# Designing an antibody interface for a HicA family toxin

The helical surface of the type II toxin-antitoxin system HicA family toxin from Marinobacteraceae posed a mixed chemical problem. Its leucines and isoleucines lay among arginines and lysines, so a binder had to cover nonpolar patches while accommodating positive charges that are costly to remove from water.

Target sequence: MKRISSNKDVNKLVHRLRREGWVYQSGKKHGKAELPGIGKVIIPKSPSDRKALLNLTRDIRHLEQQRCWNNA

Starting antibody Fv: VH: EVQLVQSGAEVKKPGSSVKVSCKASGGFSSRYDISWVRQAPGQGLEWMGGIILLLDIANYAQKFQGRVTITADESTSTAYMELSSLRSEDTAVYYCARTYLDRYGLMIESWGQGTLVTVSS VL: NFMLTQPHSVSESPGKTVTISCTRSSGSIGSLGVYWYQQRPGSAPTTVIYRNDQRPSGVPDRFSGSIDSSSNSASLTISGLKTEDEADYYCQSFDDDYYSIVFGGGTKLTVL

Computed backbone of the complex, before any changes:
């Protein structure tokens, strides 16, 4: 089972989120990604386990589904 | 209406490797994932693994851990599955599938056409 | 991983109703979605039910899905059975602990 590399994988994730309209604010151990008017997720800089990655993916996609509803 | 188009059928010797490609005609999106599922002749569907495109990480079924590698190339919108140390029981149709991980789990939205891989001496 | 158990085969006459069961070995059925696929010979599977009981566009309303918590099972029900419904049917769910798609063993539906 493959774990995320810390900084390169986080950078790739943040670049993809920015392309989709998210706003990212870096912190020391965590960053915040906000989908304006919808919600926020916390992005760890060194994800600790696979379940955290799954939950992060679910949270991101949950908020993106809410954007689709609001824009419709 | 994203269609998944897979590479053609292959005949392989035991002990070799196979790499099957899966191109998304409408392009990749960080909003879905790619899984690989195989089906031996007369048998059921068997999940091999997948790649979460948003995070660019792959996960593998325990049975295939160490023999399978799943990758994606965003510039060509193509996913790959490579299976090594082939045996005759690896003869199967290999499908790629567009999947989506959300709070309900990982659902399969659409399937490629399948790639027959035959492993024989 | 948990297992999903389906009957190996079922058969029924045209116009009748058939139910295909899918029993989960551990953990609660339907806590994450249960999905159903139809596969005709020589073809890739297609979705007939998603998220327990939802039909994709184009799937006839004679296909329905349900969950039974007391037996820890899901069911695919096909009413008004037609000869073109003859196919293999697979249930599927997700194992959150192993990040794994789990398929049932498949059920061959014969329409006599």
């Amino acid at each position: 089972m493959k774990r995320i590399s810390s900084n390169k994988d986080v950078n790739k994730l943040v670049h993809r989120l920015r392309r989709e309209g998210w706003v990212y604010q870096s912190g020391k151990k965590h960053g915040k990604a906000e989908l304006p008017g919808i919600g926020k997720v916390i992005i760890p800089k060194s994800p600790s386990d696979r379940k955290a990655l799954l939950n992060l993916t679910r949270d991101i996609r949950h908020l993106e589904q809410q954007r689709c509803w609001n824009n419709a | 209406e994203v269609q998944l188009v897979q590479s053609g059928a292959e005949v392989k010797k035991p002990g070799s490797s196979v790499k099957v490609s899966c191109k998304a005609s409408g392009g990749f999106s960080s909003r879905y994932d790619i899984s690989w599922v195989r089906q031996a002749p007369g048998q059921g569907l068997e999940w091999m693994g997948g790649i979460i495109l948003l995070l660019d990480i792959a996960n593998y079924a325990q049975k295939f851990q160490g023999r399978v590698t799943i990758t994606a190339d965003e510039s060509t919108s193509t996913a790959y599955m490579e299976l090594s140390s082939l045996r005759s029981e690896d003869t199967a149709v290999y499908y790629c599938a567009r999947t989506y991980l959300d709070r309900y789990g990982l659902m399969i939205e659409s399937w490629g056409q399948g790639t027959l891989v035959t492993v024989s001496s | 991983n948990f297992m999903l158990t389906q009957p190996h085969s079922v058969s029924e006459s045209p116009g009748k109703t058939v139910t295909i069961s899918c029993t989960r070995s551990s953990g609660s059925i339907g806590s994450l979605g249960v999905y159903w696929y139809q596969q005709r010979p020589g073809s890739a599977p297609t979705t007939v039910i998603y998220r327990n009981d939802q039909r994709p566009s184009g799937v006839p309303d004679r296909f329905s899905g349900s969950i039974d918590s007391s037996s820890n099972s899901a069911s695919l029900t096909i009413s008004g059975l037609k000869t073109e419904d003859e196919a293999d049917y697979y249930c599927q769910s997700f194992d959150d602990d192993y990040y794994s798609i789990v398929f049932g063993g498949g059920t061959k539906l014969t329409v006599l």

All structures and binding effects described here were computed, and none was measured. Numbering is sequential along each chain. Antibody residues are marked HC (heavy chain) or LC (light chain), and unmarked residues belong to the target. Each variant was built on and compared with the incumbent, the best design at that point.

## The charged rim

The first variant changed R to I at HC position 31 and F to L at LC position 94. HC R31 had formed salt bridges with E20 and E64 near the like-charged R67, while LC F94 had only grazed R58. The pair was computed to be unfavorable. HC I31 rested against E64 and made a backbone hydrogen bond to R61, LC L94 had no lasting contact, and HC L101 lost its hold on L54 and R61. The missing salt bridges probably contributed.

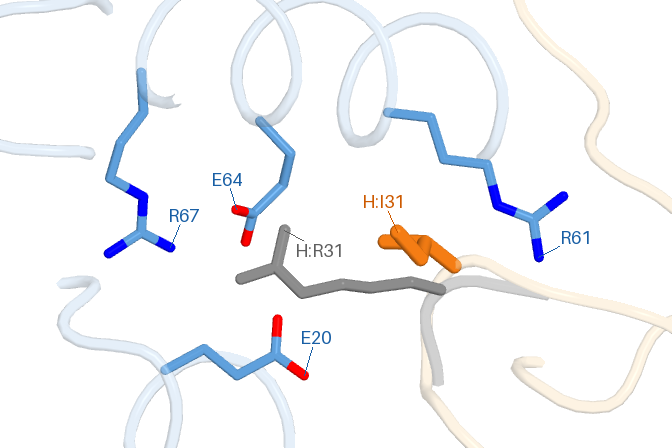
R to I at HC position 31 near E20, R61, E64 and R67, with the old side chain gray, the new one orange and target residues blue. In every panel, a dashed line is a polar contact in that particular model; the discussion ignores those that don't recur across predictions.

HC L101 had lain against L54, T57 and R58, with a backbone hydrogen bond to R61, and LC D96 had paired with R58. Mutating L to F at HC position 101 and D to I at LC position 96 was expected to reduce affinity. The phenylalanine retained only R58, the salt bridge vanished, and neighboring HC Y100 and HC D102 lost contacts. Either a poorly fitting ring or the lost charge could have been responsible.

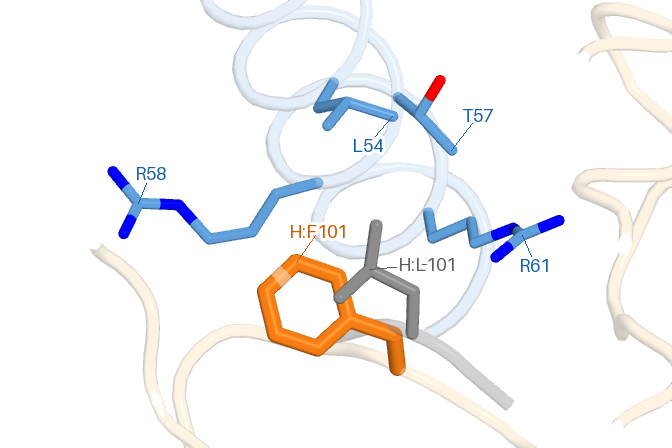
L to F at HC position 101, with L54, T57, R58 and R61.

Next came R to K at HC position 31 and D to E at LC position 96, altering the partners of E20 and E64 and of R58, respectively. Predicted affinity was essentially unchanged, and the starting design remained the incumbent. Both replacements preserved their salt bridges, suggesting that side-chain shape could vary when charge was conserved.

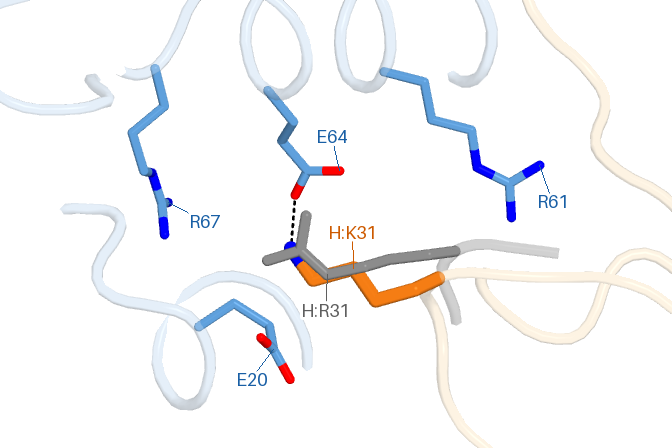
R to K at HC position 31, beside E20, R61, E64 and R67.

Another variant combined R to H at HC position 103 with Y to E at LC position 99. The arginine had hydrogen-bonded to H62, and the tyrosine had leaned on L54. These mutations were predicted to stabilize the complex and were carried forward. HC H103 contacted R58 and H62 and hydrogen-bonded to D59, while LC E99 kept L54 and formed a salt bridge with R50. Both made the antibody less positive, which plausibly suited this basic surface.

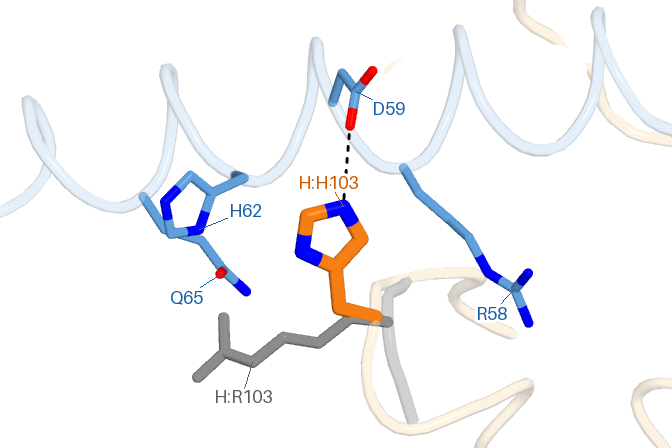
R to H at HC position 103, among R58, D59, H62 and Q65.

## The heavy-chain loops

In CDR-H2, HC L55 had touched I4, L13 and L53, and HC I57 had touched L53. Changing L to V at HC position 55 and I to L at HC position 57 was computed to be favorable, giving a new incumbent. The valine retained L13 and L53, and the leucine reached R50, L53 and L54. The reshaped aliphatic pair may have fitted the patch more closely.

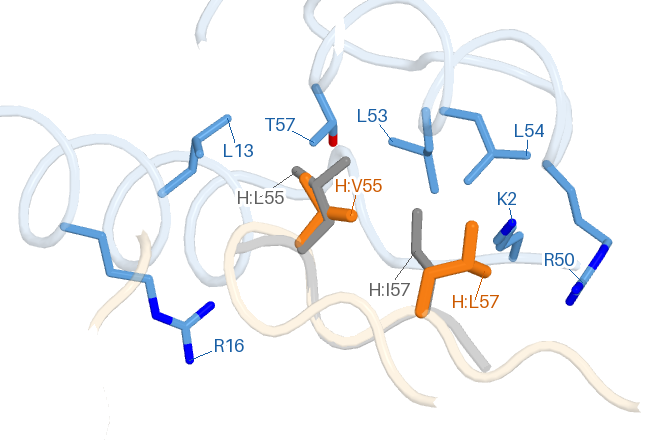
L to V at HC position 55 and I to L at HC position 57, near L13, R50, L53 and L54.

Two tyrosines bordered R61, HC Y32 loosely and HC Y100 closely. Mutation of Y to Q at both HC positions 32 and 100 was predicted to destabilize the complex. Each glutamine merely brushed R61, and the links from HC R31 to E20 and from HC I52 to T57 lapsed. Losing a broad aromatic surface beside the arginine was one likely cost.

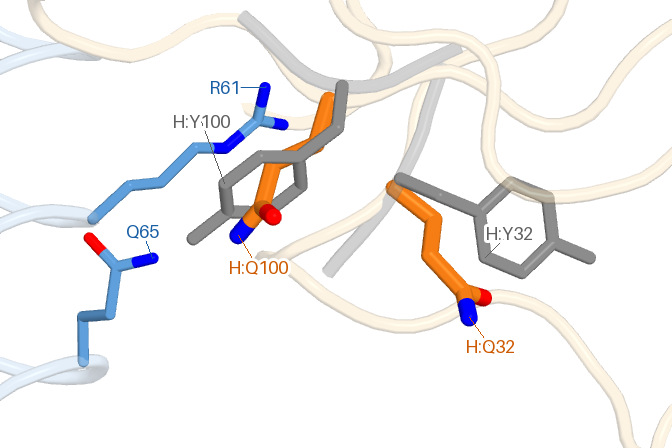
Y to Q at HC positions 32 and 100, with R61 and Q65.

The following variant carried L to A at HC position 53 and D to N at HC position 56. In the incumbent both residues had engaged R16, through a backbone hydrogen bond and a salt bridge, respectively. The mutations were expected to reduce affinity. Alanine preserved the backbone bond, but asparagine left R16 and only skimmed D9, making the lost charge the more evident suspect.

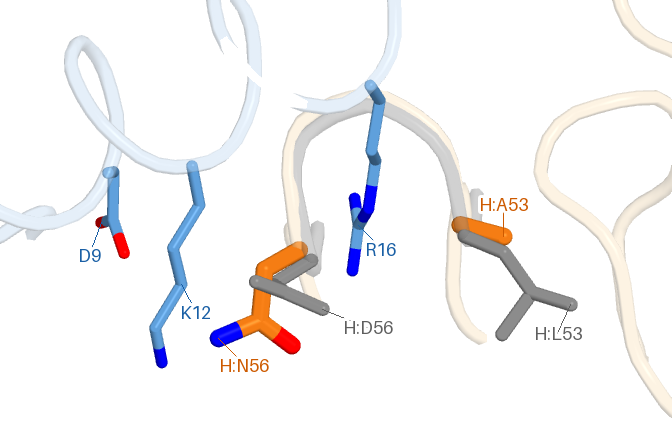
L to A at HC position 53 and D to N at HC position 56, alongside D9, K12 and R16.

In CDR-H3, Y to R at HC position 100 accompanied L to N at HC position 101. Between them, the original residues had covered L54, T57, R58 and R61. This variant was computed to be strongly unfavorable. HC R100 scarcely reached Q65, and HC N101 offered only a hydrogen bond to R58. Nonpolar packing had been lost, and the added positive charge probably compounded the damage.

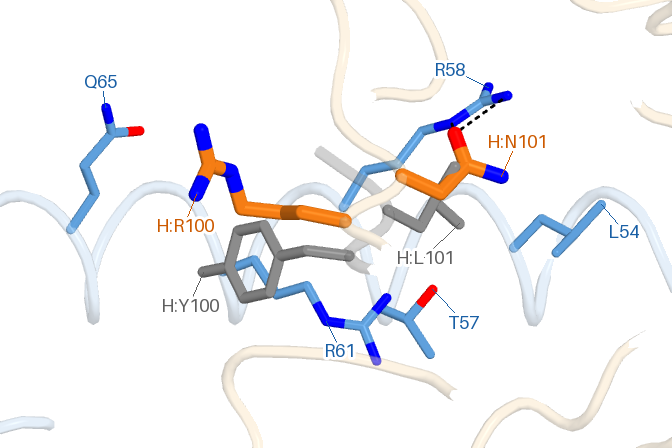
Y to R at HC position 100 and L to N at HC position 101, with L54, T57, R58, R61 and Q65.

HC I52 had rested on T57, whereas HC T99 had no persistent target contact. Together, I to V at HC position 52 and T to S at HC position 99 were expected to enhance affinity, and both entered the incumbent. Valine still met T57, serine remained out of contact, and HC L101 lost T57. These contacts did not explain the gain.

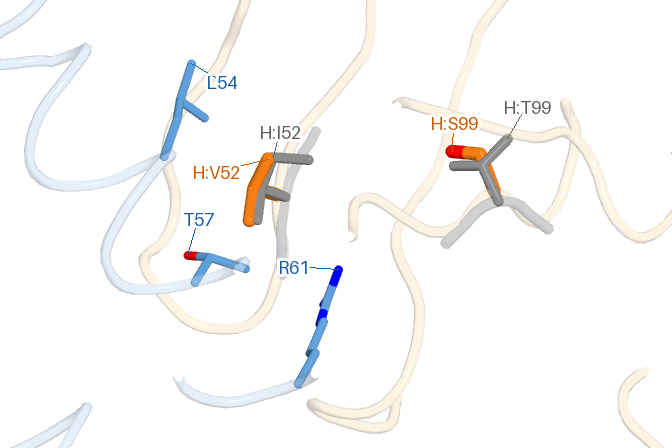
I to V at HC position 52 and T to S at HC position 99, with L54, T57 and R61.

The next mutations were V to Y at HC position 55, which had contacted L13 and L53, and L to W at HC position 57, which had contacted R50 and L54. They were predicted to destabilize the complex markedly. Both rings kept those partners, the tyrosine hydrogen-bonded to T57 and the L53 backbone, and the tryptophan reached I4. However, HC V52 and HC L54 both lost T57, suggesting that the added bulk displaced the surrounding loop.

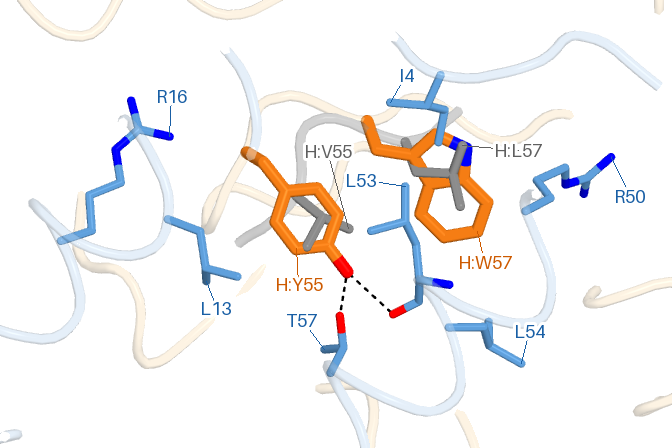
V to Y at HC position 55 and L to W at HC position 57, near I4, L13, R50, L53, L54 and T57.

## The light-chain edge and accompanying heavy-chain sites

Y to L at LC position 98 and I to M at LC position 101 replaced residues that had no sustained contact with the target. The computed effect was neutral, and the incumbent stood. Neither replacement engaged the toxin, consistent with both positions lying outside the interface.

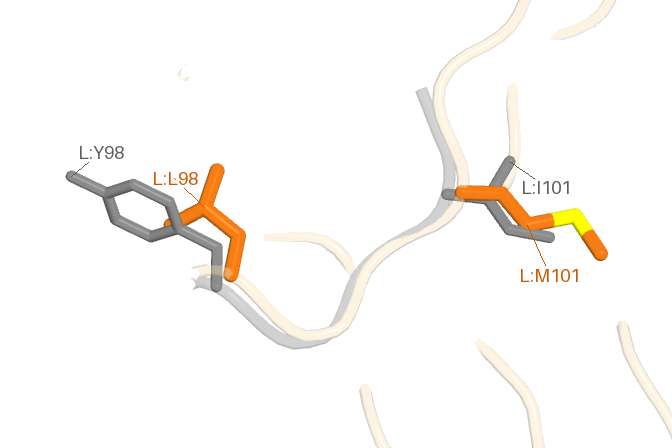
Y to L at LC position 98 and I to M at LC position 101, with no target residue near enough to draw.

HC L54 had nestled against L13, T57 and I60, with a backbone hydrogen bond to R16, while LC E99 by now paired with K51 and touched L54. Mutating L to Y at HC position 54 and E to W at LC position 99 was expected to reduce affinity greatly. The tyrosine added packing against R16 and L17 and hydrogen bonds to E20 and E64, yet the K51 salt bridge disappeared, as did that between HC D56 and R16. Crowding and lost charge pairs may have outweighed the additions.

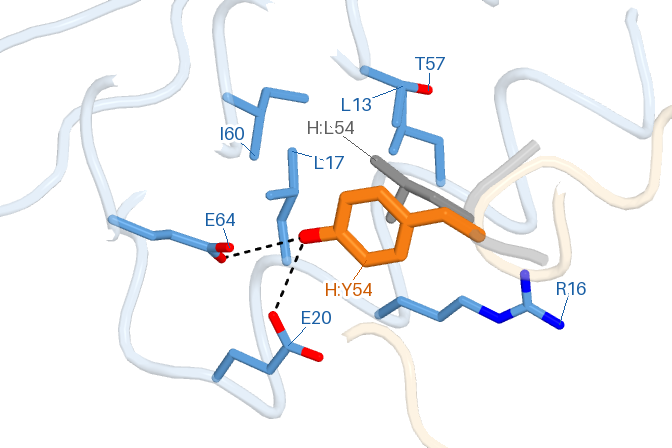
L to Y at HC position 54, among L13, R16, L17, E20, T57, I60 and E64.

A reversion of V to L at HC position 55, beside L13 and L53, was paired with E to F at LC position 99, beside K51 and L54. The combination was computed to be unfavorable. Leucine gained no new partner, and phenylalanine lay against K51, L54 and N55 without a salt bridge. HC D56 again lost R16, so the cost could have arisen on either chain.

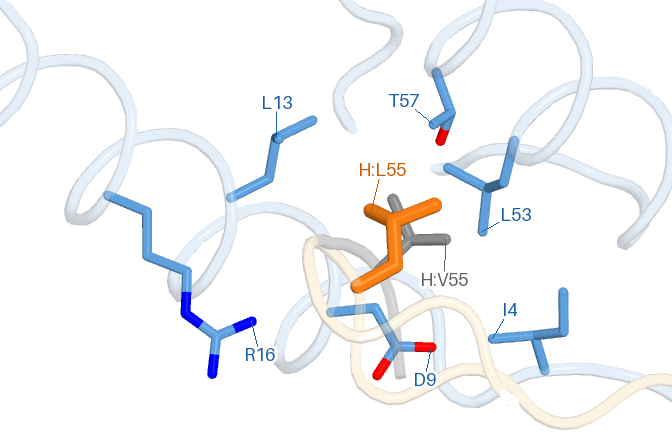
V to L at HC position 55, near L13, R16, L53 and T57.

Y to Q at HC position 100 was then combined with E to W at LC position 99, replacing the ring against R61 and the acid that met K51 and L54. These mutations were predicted to destabilize the complex. Glutamine kept contact with R61 this time, while tryptophan retained only L54. An amide may have substituted poorly for the tyrosine, or the bulky indole may have suited its basic surroundings less well.

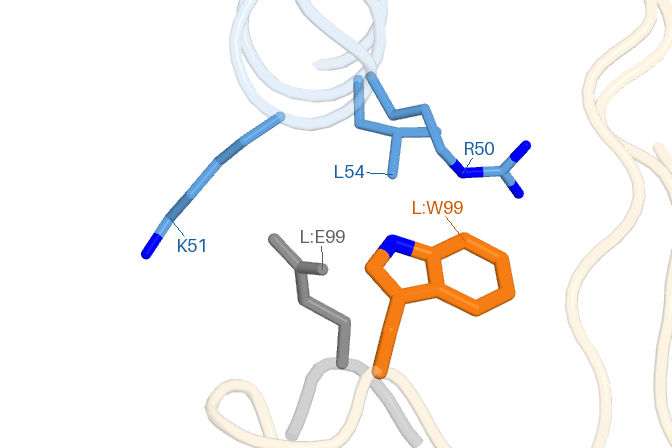
E to W at LC position 99, with R50, K51 and L54.

In the incumbent, HC R31 lay against E20 and near R67, and LC E99 engaged K51 and L54. Changing R to K at HC position 31 and E to G at LC position 99 left expected affinity about level, and neither mutation was kept. Glycine gave up the K51 salt bridge, but LC D97 took it over and HC K31 paired with E20, which may have compensated.

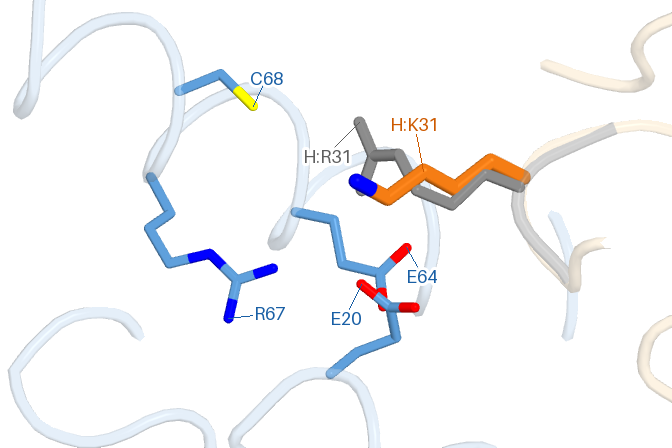
R to K at HC position 31, beside E20, E64, R67 and C68.

## The interface as a whole

The best design overall carried HC V52, V55, L57, S99 and H103 together with LC E99. Its interface was modelled with confidence, and the accumulated mutations were expected to enhance affinity greatly over the starting Fv.

Final sequence: VH: EVQLVQSGAEVKKPGSSVKVSCKASGGFSSRYDISWVRQAPGQGLEWMGGIVLLVDLANYAQKFQGRVTITADESTSTAYMELSSLRSEDTAVYYCARSYLDHYGLMIESWGQGTLVTVSS VL: NFMLTQPHSVSESPGKTVTISCTRSSGSIGSLGVYWYQQRPGSAPTTVIYRNDQRPSGVPDRFSGSIDSSSNSASLTISGLKTEDEADYYCQSFDDDYESIVFGGGTKLTVL

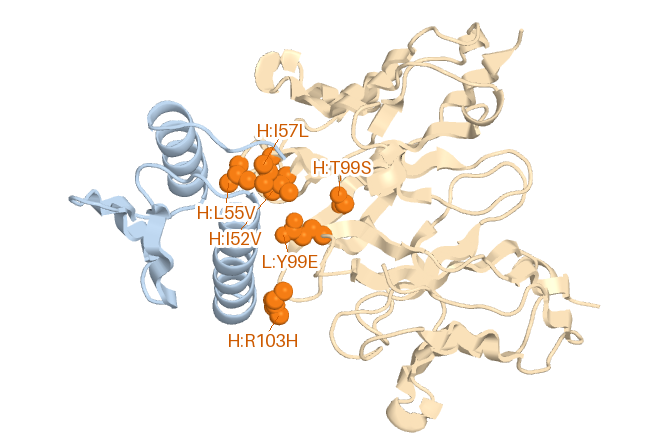
The final complex, with the target pale blue, the antibody pale orange and side chains that differ from the start as orange spheres.

The predictions favored a compact aliphatic core, with valines at HC positions 52 and 55 and leucines at HC positions 54 and 57 covering the target's L13, L53, L54, T57 and I60. They also favored tyrosine at HC position 100 against R61, leucine at HC position 101 against L54 and R58, and histidine at HC position 103 beside H62.

Around this core, acids met the toxin's positive charges: HC D33 paired with R61, HC D56 with R16, HC E74 with R16 and R19, LC D96 with R58, and LC E99 with K51, although a neighboring acid could apparently assume that last role. HC position 31 faced an acidic patch and accepted arginine or lysine.

The predictions disfavored variants that placed aromatics at HC positions 54, 55, 57 or 101 or at LC position 99, even when new contacts formed. They likewise disfavored those that neutralized HC D56 or LC D96, or put amides or positive charge at HC positions 100 and 101. Because the mutations came in pairs, each single-position preference remained an inference.